# Recognition of the Dixin DIX domain by an antibody Fv

A leucine on a loop of the human Dixin DIX domain lies at the heart of this site, surrounded in the starting model by aromatic side chains from both antibody chains. An aspartate and an arginine share its loop, and the neighboring strands offer a mix of hydrophobic and charged groups.

Target sequence: CTKVLYFTDRSLTPFMVNIPKRLEEVTLKDFKAAIDREGNHRYHFKALDPEFGTVKEEIFHDDDAIPGWEGKIVAWVEEDH

Starting Fv: VH: EVQLVQSGAEVKKPGSSVKVSCKASGGSIILHFISWVRQAPGQGLEWMGGIIPIIGEINYAQKFQGRVTITADESTSTAYMELSSLRSEDTAVYYCARAEDTESGYFIWGQGTLVTVSS VL: NFMLTQPHSVSESPGKTVTISCTRSSGSIGRYNVYWYQQRPGSAPTTVIYRDDQRPSGVPDRFSGSIDSSSNSASLTISGLKTEDEADYYCQSYDSSSFIGVFGGGTKLTVL

Predicted complex (target, then binder):
Amino acid sequence: CTKVLYFTDRSLTPFMVNIPKRLEEVTLKDFKAAIDREGNHRYHFKALDPEFGTVKEEIFHDDDAIPGWEGKIVAWVEEDH
Amino acid sequence: EVQLVQSGAEVKKPGSSVKVSCKASGGSIILHFISWVRQAPGQGLEWMGGIIPIIGEINYAQKFQGRVTITADESTSTAYMELSSLRSEDTAVYYCARAEDTESGYFIWGQGTLVTVSS
Amino acid sequence: NFMLTQPHSVSESPGKTVTISCTRSSGSIGRYNVYWYQQRPGSAPTTVIYRDDQRPSGVPDRFSGSIDSSSNSASLTISGLKTEDEADYYCQSYDSSSFIGVFGGGTKLTVL
């Protein structure tokens, strides 16, 4: 299982869910299904970039892999206008 | 039922450092936003910075950037705030506050720690 | 960078209603959560409103919060004032994406 911690526009405390896949196998489609939120959203994920250190990476496509951070998925889920 | 218990009052000389602790009794800090706030005598509340330990997110108010260090120890459920290069205007009560779970989302406050900076 | 502006003081008689404003200088007040804290002399602050208009358990329903997007402000309203409500009141806003917090300057409520 991969532990997922995510924030919405208005929360300071993360929501926590598990995805029954290894971190390297989790896609944005899996993430969307796990959080089960209606409407259009933008998704940013905490990642470690070899050049720039800790960054927030936006992921757009359902089949894209999600970057991990210290063995977890850390995400920001914001409503898209 | 969760309480934040802070370390005791301290008297410090200018130029030294102080490290204030904030222990969660009956609960944990690892998943929570922990905020540090100070209040000089007769003054309002001033946000210093905060931490979310599980995701390694640490942010400081610009005024304190470079002088404040906020850390957490998961094993002891304790957060720390260290303020260096102390001046007399740093005399204040220092509070920690912890955000509750996602649904309640409000802050629980520690009892405060008086730090007096005098020659 | 933004500021939250509160009136320095307000006063009202027991049984009446007061409203304390909190005006944000830049950016939308409604985009981020607003918190309200009560602080009695010699005591730590306590939360009376979170997420704009929610009350923690144990806070009386005569405390209410609201957002007015047109004036870019939040308000704390206390109805049925009691002498025990005499305290300093602070608003605070956080940015959930950056986790930066800002306090208003505080309002002293006197109940006469």
């Amino acid at each position: 299982c991969t532990k997922v911690l995510y924030f919405t526009d208005r929360s300071l405390t993360p929501f926590m869910v598990n995805i029954p896949k290894r971190l390297e196998e989790v896609t944005l489609k899996d993430f969307k299904a796990a959080i089960d939120r209606e409407g259009n959203h933008r998704y940013h994920f905490k990642a470690l970039d070899p050049e720039f250190g800790t960054v927030k990476e936006e992921i757009f496509h359902d089949d894209d892999a999600i970057p991990g951070w210290e063995g977890k998925i850390v995400a920001w889920v914001e409503e898209d206008h | 039922e969760v309480q934040l218990v802070q370390s005791g009052a301290e008297v410090k000389k200018p130029g030294s450092s102080v490290k204030v602790s904030c222990k969660a009794s009956g609960g944990s800090i690892i998943l929570h936003f922990i905020s540090w706030v100070r209040q000089a005598p007769g003054q309002g509340l001033e946000w210093m910075g905060g931490i979310i330990p599980i995701i390694g997110e640490i942010n400081y108010a610009q005024k304190f950037q470079g002088r404040v260090t906020i850390t957490a120890d998961e094993s002891t459920s304790t957060a720390y705030m260290e303020l260096s290069s102390l001046r007399s205007e740093d005399t204040a009560v220092y509070y920690c506050a912890r955000a509750e779970d996602t649904e309640s989302g409000y802050f629980i406050w520690g009892q405060g720690t008086l730090v007096t900076v005098s020659s | 960078n933004f500021m939250l502006t509160q009136p320095h003081s307000v006063s009202e008689s027991p049984g009446k209603t007061v409203t304390i404003s909190c005006t944000r200088s830049s950016g939308s007040i409604g985009r981020y959560n607003v918190y309200w804290y009560q602080q009695r002399p010699g005591s730590a602050p306590t939360t009376v409103i979170y997420r704009d208009d929610q009350r923690p358990s144990g806070v009386p329903d005569r405390f209410s919060g609201s957002i007015d997007s047109s004036s870019n402000s939040a308000s704390l309203t206390i109805s049925g004032l009691k002498t025990e409500d005499e305290a300093d009141y602070y608003c605070q806003s956080y940015d959930s994406s950056s986790f930066i917090g800002v306090f208003g300057g505080g309002t002293k409520l006197t109940v006469l």

All structures and effects on binding described here are computed rather than measured, and may be mistaken. Binder residues are marked VH or VL and numbered sequentially along each chain; unmarked residues belong to the target. Each mutant is made from, and compared with, the best design so far, called the parent.

## The Arg10 loop and its surroundings

The first mutant changes VH Thr102 to Ser and VL Asn33 to Trp. The threonine grazes Thr13, while the asparagine rests against Arg10 and hydrogen-bonds to its backbone and side chain. The predicted binding outlook is negative, and the parent stays. VH Ser102 bonds to the Pro14 backbone, but VL Trp33 lacks the bond to the Arg10 side chain. VH Leu31 also leaves Met16, and VH Glu57 loses its salt bridge to Lys46, suggesting a shift in the overall fit.

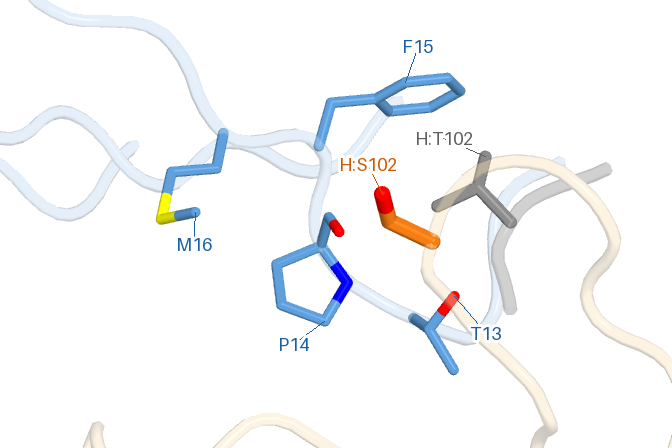
VH Thr102 to Ser beside Thr13, Pro14, Phe15 and Met16, with the old side chain gray, the new one orange and target residues blue. The close-ups each come from a single predicted structure, whose polar contacts are dashed; the text follows the consensus of the predictions, so the two can differ.

The next substitutions are VH Asp101 to Asn, at the fringe of Thr13, and VL Asn33 to Gln, against Arg10. Predicted affinity is essentially unchanged, and neither is kept. VH Asn101 remains peripheral. VL Gln33 keeps the packing and backbone bond but not the bond to the Arg10 side chain, which may therefore be worth little.

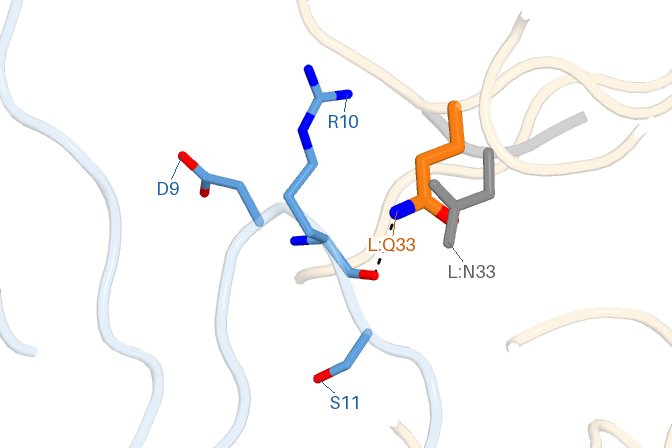
VL Asn33 to Gln beside Asp9, Arg10 and Ser11.

Another mutant combines VH Glu57 to Gln, VH Thr102 to His and VL Ser96 to Lys. The glutamate pairs with Lys46, the threonine grazes Thr13, and the serine touches Arg10 and bonds to the Asp9 backbone. The computed effect on binding is slightly unfavorable, so the parent stands. VH His102 reaches Phe15 and VL Lys96 bonds to the backbone of Thr8 and Ser11, but neutral VH Gln57 hardly meets Lys46. The lost salt bridge may offset those gains.

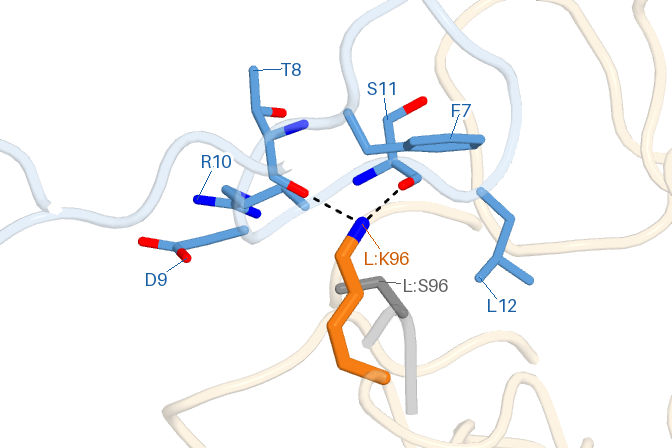
VL Ser96 to Lys beside the target segment from Phe7 to Leu12.

VH Phe33 to Tyr, VL Asn33 to Glu and VL Tyr35 to Met come together. The old residues respectively press on Leu12, hold Arg10 and brush Leu12. The expectation is that this combination greatly weakens binding, and it is dropped. The model cannot place the mutant reliably, so contacts offer no explanation.

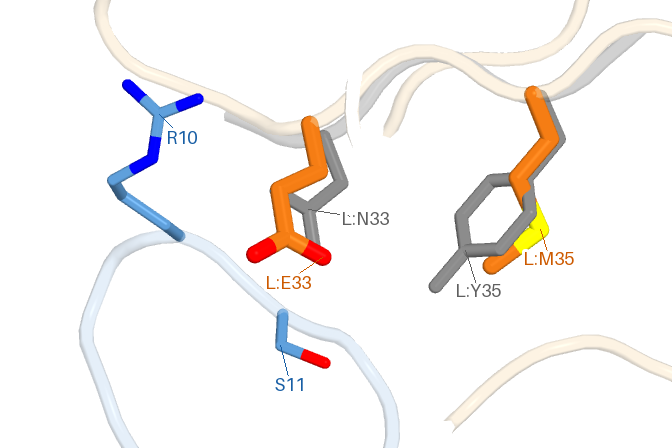
VL Asn33 to Glu and VL Tyr35 to Met near Arg10 and Ser11, with the parent laid onto the mutant's pose.

## The strand surface

VH Ile54, which lies against Leu5 and Lys72, changes to Trp. In the prediction this pushes binding downward, and isoleucine stays. The indole adds Lys3 and Met16 to the old contacts, yet across the interface Arg10 loses bonds to VL Gly30, VL Asn33 and VL Asp52. Accommodating a large ring here may disturb the seating of the whole Fv.

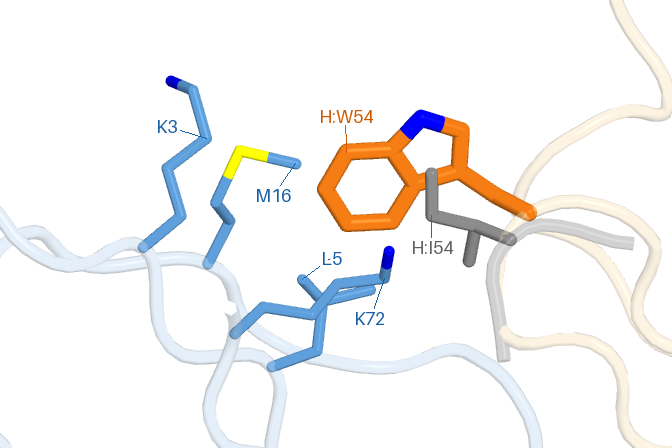
VH Ile54 to Trp among Lys3, Leu5, Met16 and Lys72.

The next mutant carries VH Gly56 to Asp, VH Glu103 to Asp and VL Ser97 to Arg. The glycine skims Lys46 and Trp69, the glutamate has no lasting contact, and the serine's backbone bonds to Lys56. For this binder, the set is predicted to help binding, and it becomes the parent. VH Asp56 settles against Trp69, while VH Asp103 stays free. VL Arg97 keeps the backbone bond, lies along His44, Lys56 and Trp76, and pairs with Glu78. Covering that patch plausibly contributes, though no substitution is isolated.

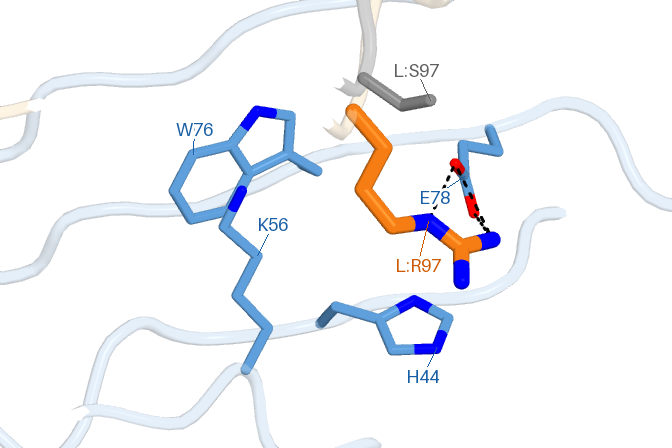
VL Ser97 to Arg with His44, Lys56, Trp76 and Glu78.

## The loop backbone and the Trp76 patch

VL Asn33, still packed against Arg10 and bonded to its backbone and side chain, now changes to Ser. The computed outlook is slightly positive, and serine is carried forward. Only the bond to the Arg10 backbone remains. A small polar group apparently suffices, perhaps because it fits more easily beside the loop.

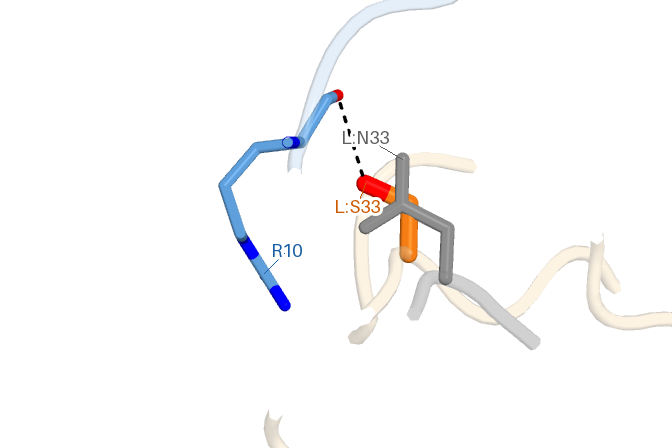
VL Asn33 to Ser beside Arg10.

VH Ile54 to Val is then paired with VL Ser96 to Thr. In this parent the isoleucine touches Leu5; the serine touches Asp9, bonds to the Thr8 backbone, and bonds through its own backbone to Trp76. Predicted affinity improves, and both are kept. VH Val54 retains Leu5, and neighboring VH Ile55 gains Trp76. VL Thr96 adds a bond to the Asp9 backbone and contact with Leu12. Threonine probably suits this spot by offering a hydroxyl to the backbone and a methyl to the leucine.

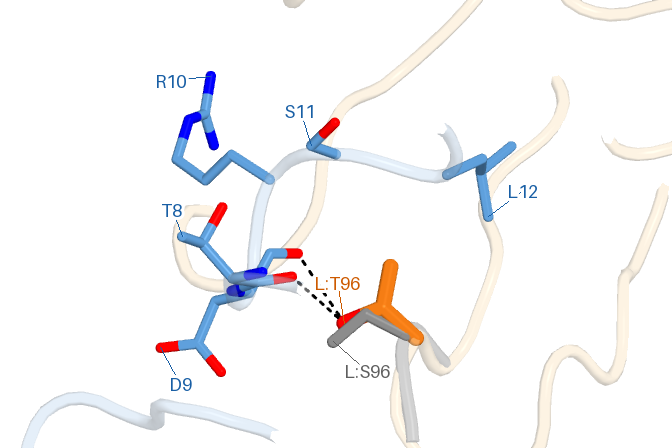
VL Ser96 to Thr beside the target segment from Thr8 to Leu12.

The following mutant changes VH Thr102 to Pro and VL Arg97 to Phe. The threonine now rests on Thr13; the arginine contacts His44, Lys56 and Trp76 and pairs with Glu78. The modelled effect on binding is slightly favorable, making this the parent. VH Pro102 touches both Thr13 and Phe15. VL Phe97 gives up the salt bridge and a hydrogen bond to His44 but lies against His44, Lys56 and Trp76, suggesting that coverage matters more here than charge.

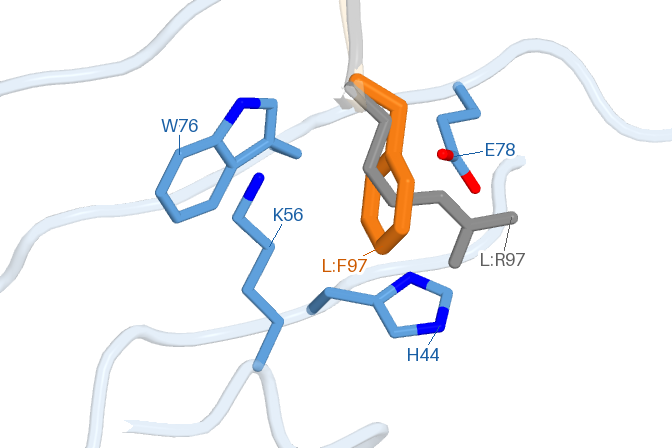
VL Arg97 to Phe with His44, Lys56, Trp76 and Glu78.

VL Thr96, bonded to the backbone of Thr8 and Asp9, changes alone to Ile. This is expected to weaken binding, and threonine stays. Isoleucine preserves the packing against Asp9 and Leu12 and the main-chain bond to Trp76, but loses the bonds to Thr8 and Asp9. Both side chains are beta-branched, so the missing hydroxyl is the likely cause.

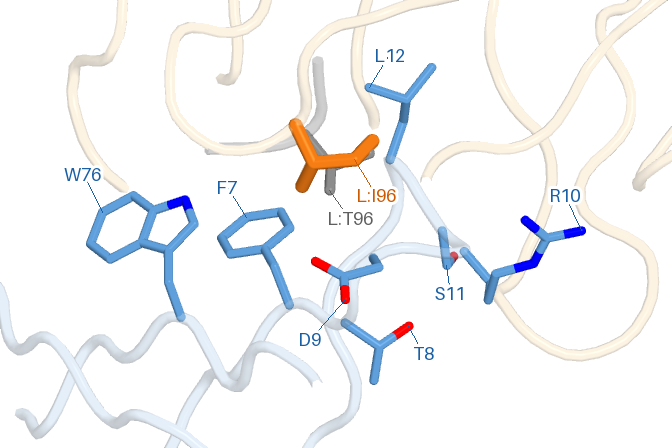
VL Thr96 to Ile beside Trp76 and the segment from Phe7 to Leu12.

## The aromatic cluster around Leu12

VH Ile30 to Phe, VH Phe33 to Leu and VH Ile34 to Val are made together. Of the old residues, only VH Phe33 steadily touches the target, at Leu12. The set nudges predicted binding slightly downward and is not kept. VH Leu33 still meets Leu12, and the other two remain out of contact. Leucine may cover it less fully than a ring, or the flanking substitutions may reshape the binder's loop.

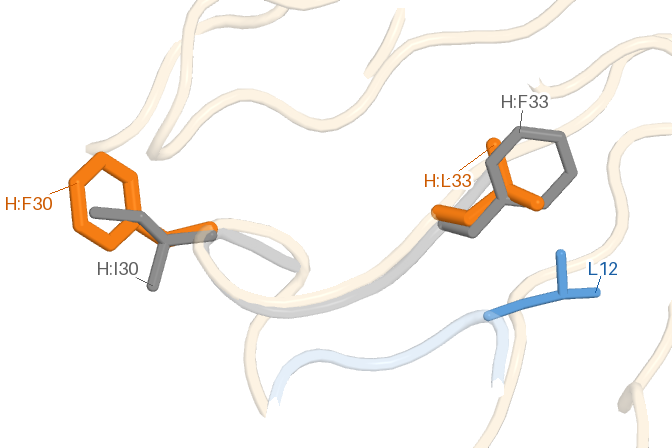
VH Phe33 to Leu and VH Ile30 to Phe, shown with Leu12.

Next, VH Phe107 to Met alters a neighbor of Leu12, and VL Asp52 to Ser alters the salt-bridge partner of Arg10. For this binder the pair is predicted to be roughly neutral, and the parent remains. VH Met107 only brushes Leu12, and VL Ser52 loses contact. VH Ala99 and VL Tyr35 close against Leu12, which may compensate.

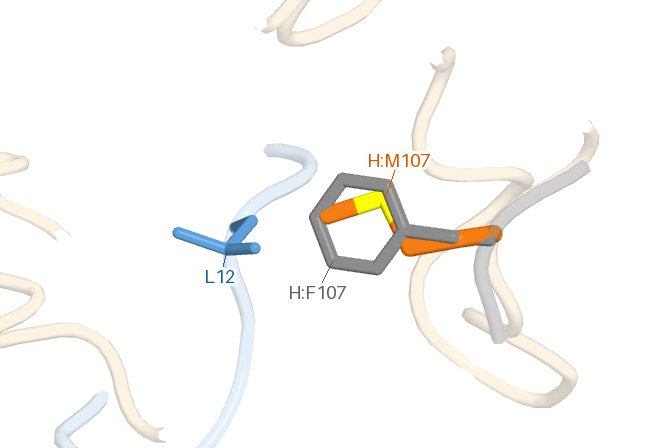
VH Phe107 to Met beside Leu12.

VH Phe33 to Leu returns alongside VL Tyr94 to Phe and VL Ser98 to Leu. Both old rings lie against Leu12, and the serine grazes Lys56. The modelled binding outlook is negative, and none is adopted. VL Phe94 keeps Leu12, but VH Leu33 scarcely reaches it and VL Leu98 finds no steady partner. VH Val54 also leaves Leu5, and VL Arg31 leaves Asp9, so the cost may be spread across the interface.

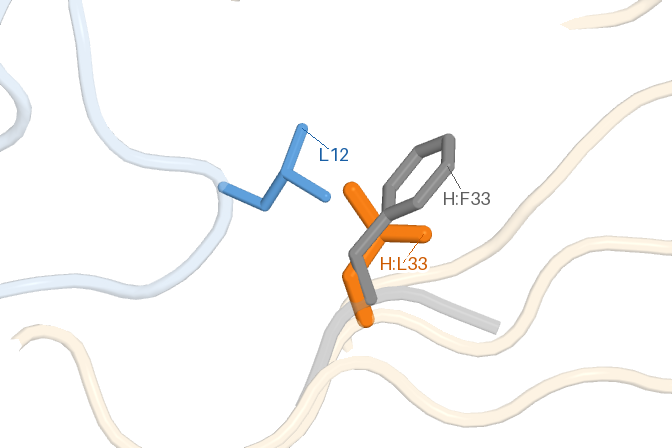
VH Phe33 to Leu beside Leu12.

VL Arg31 to Lys accompanies VL Phe99 to Gly. The arginine rests on Asp9 and pairs with Asp9 and Glu78, while the phenylalanine spans Phe7, Leu12 and Trp76. Predicted affinity is reduced, and the parent stands. VL Lys31 preserves the salt bridges, but VL Gly99 makes no lasting contact, and VL Thr96 loses its bond to Trp76. The gap left by the ring is the likelier cause.

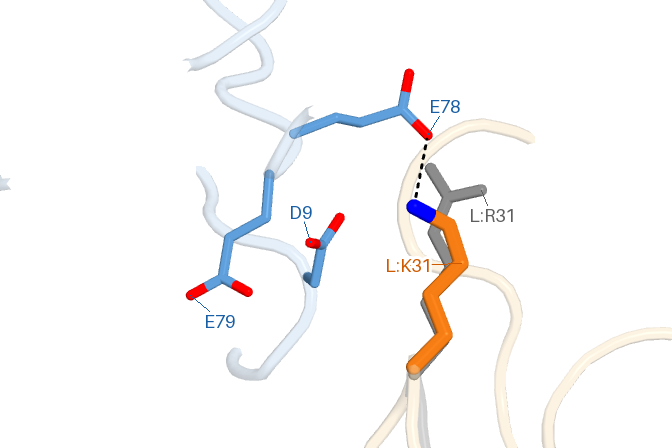
VL Arg31 to Lys with Asp9, Glu78 and Glu79.

## The whole interface

The best design carries VH Val54, VH Asp56, VH Pro102, VH Asp103, VL Ser33, VL Thr96 and VL Phe97. It is predicted to bind far better than the starting Fv, with a confidently modelled interface.

Final Fv: VH: EVQLVQSGAEVKKPGSSVKVSCKASGGSIILHFISWVRQAPGQGLEWMGGIIPVIDEINYAQKFQGRVTITADESTSTAYMELSSLRSEDTAVYYCARAEDPDSGYFIWGQGTLVTVSS VL: NFMLTQPHSVSESPGKTVTISCTRSSGSIGRYSVYWYQQRPGSAPTTVIYRDDQRPSGVPDRFSGSIDSSSNSASLTISGLKTEDEADYYCQSYDTFSFIGVFGGGTKLTVL

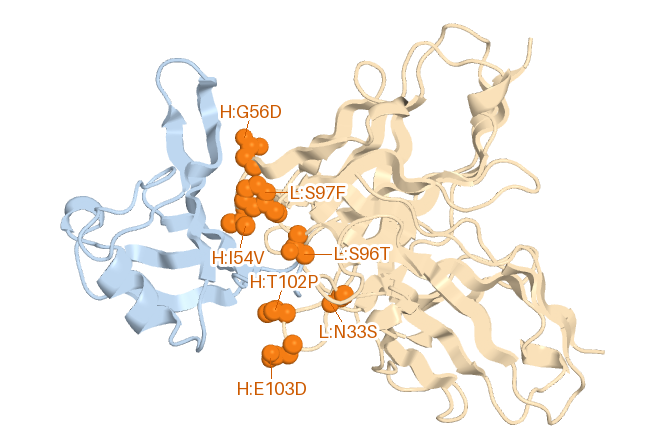
The final complex, with the target pale blue, the binder pale orange and side chains that differ from the start as orange spheres.

The predictions favor a binder that encloses Leu12 while hydrogen-bonding to the nearby target backbone. The clearest preference is threonine at VL 96, which does both. Phenylalanines at VH 33 and VL 99 appear worth keeping, although they are replaced only in combinations, and a small polar residue suits VL 33. On the strands, the favored designs put a broad side chain at VL 97 over His44, Lys56 and Trp76, a compact aliphatic one at VH 54 against Leu5, and an acid at VH 57 near Lys46.

The predictions argue against tryptophan at VH 54, against trading the VL 96 hydroxyl for hydrocarbon and, less directly, against stripping rings from VH 33 or VL 99. Salt bridges from VL 52 and VL 97 seem negotiable, and extra local contacts seem to count for little when they unsettle the rest of the interface.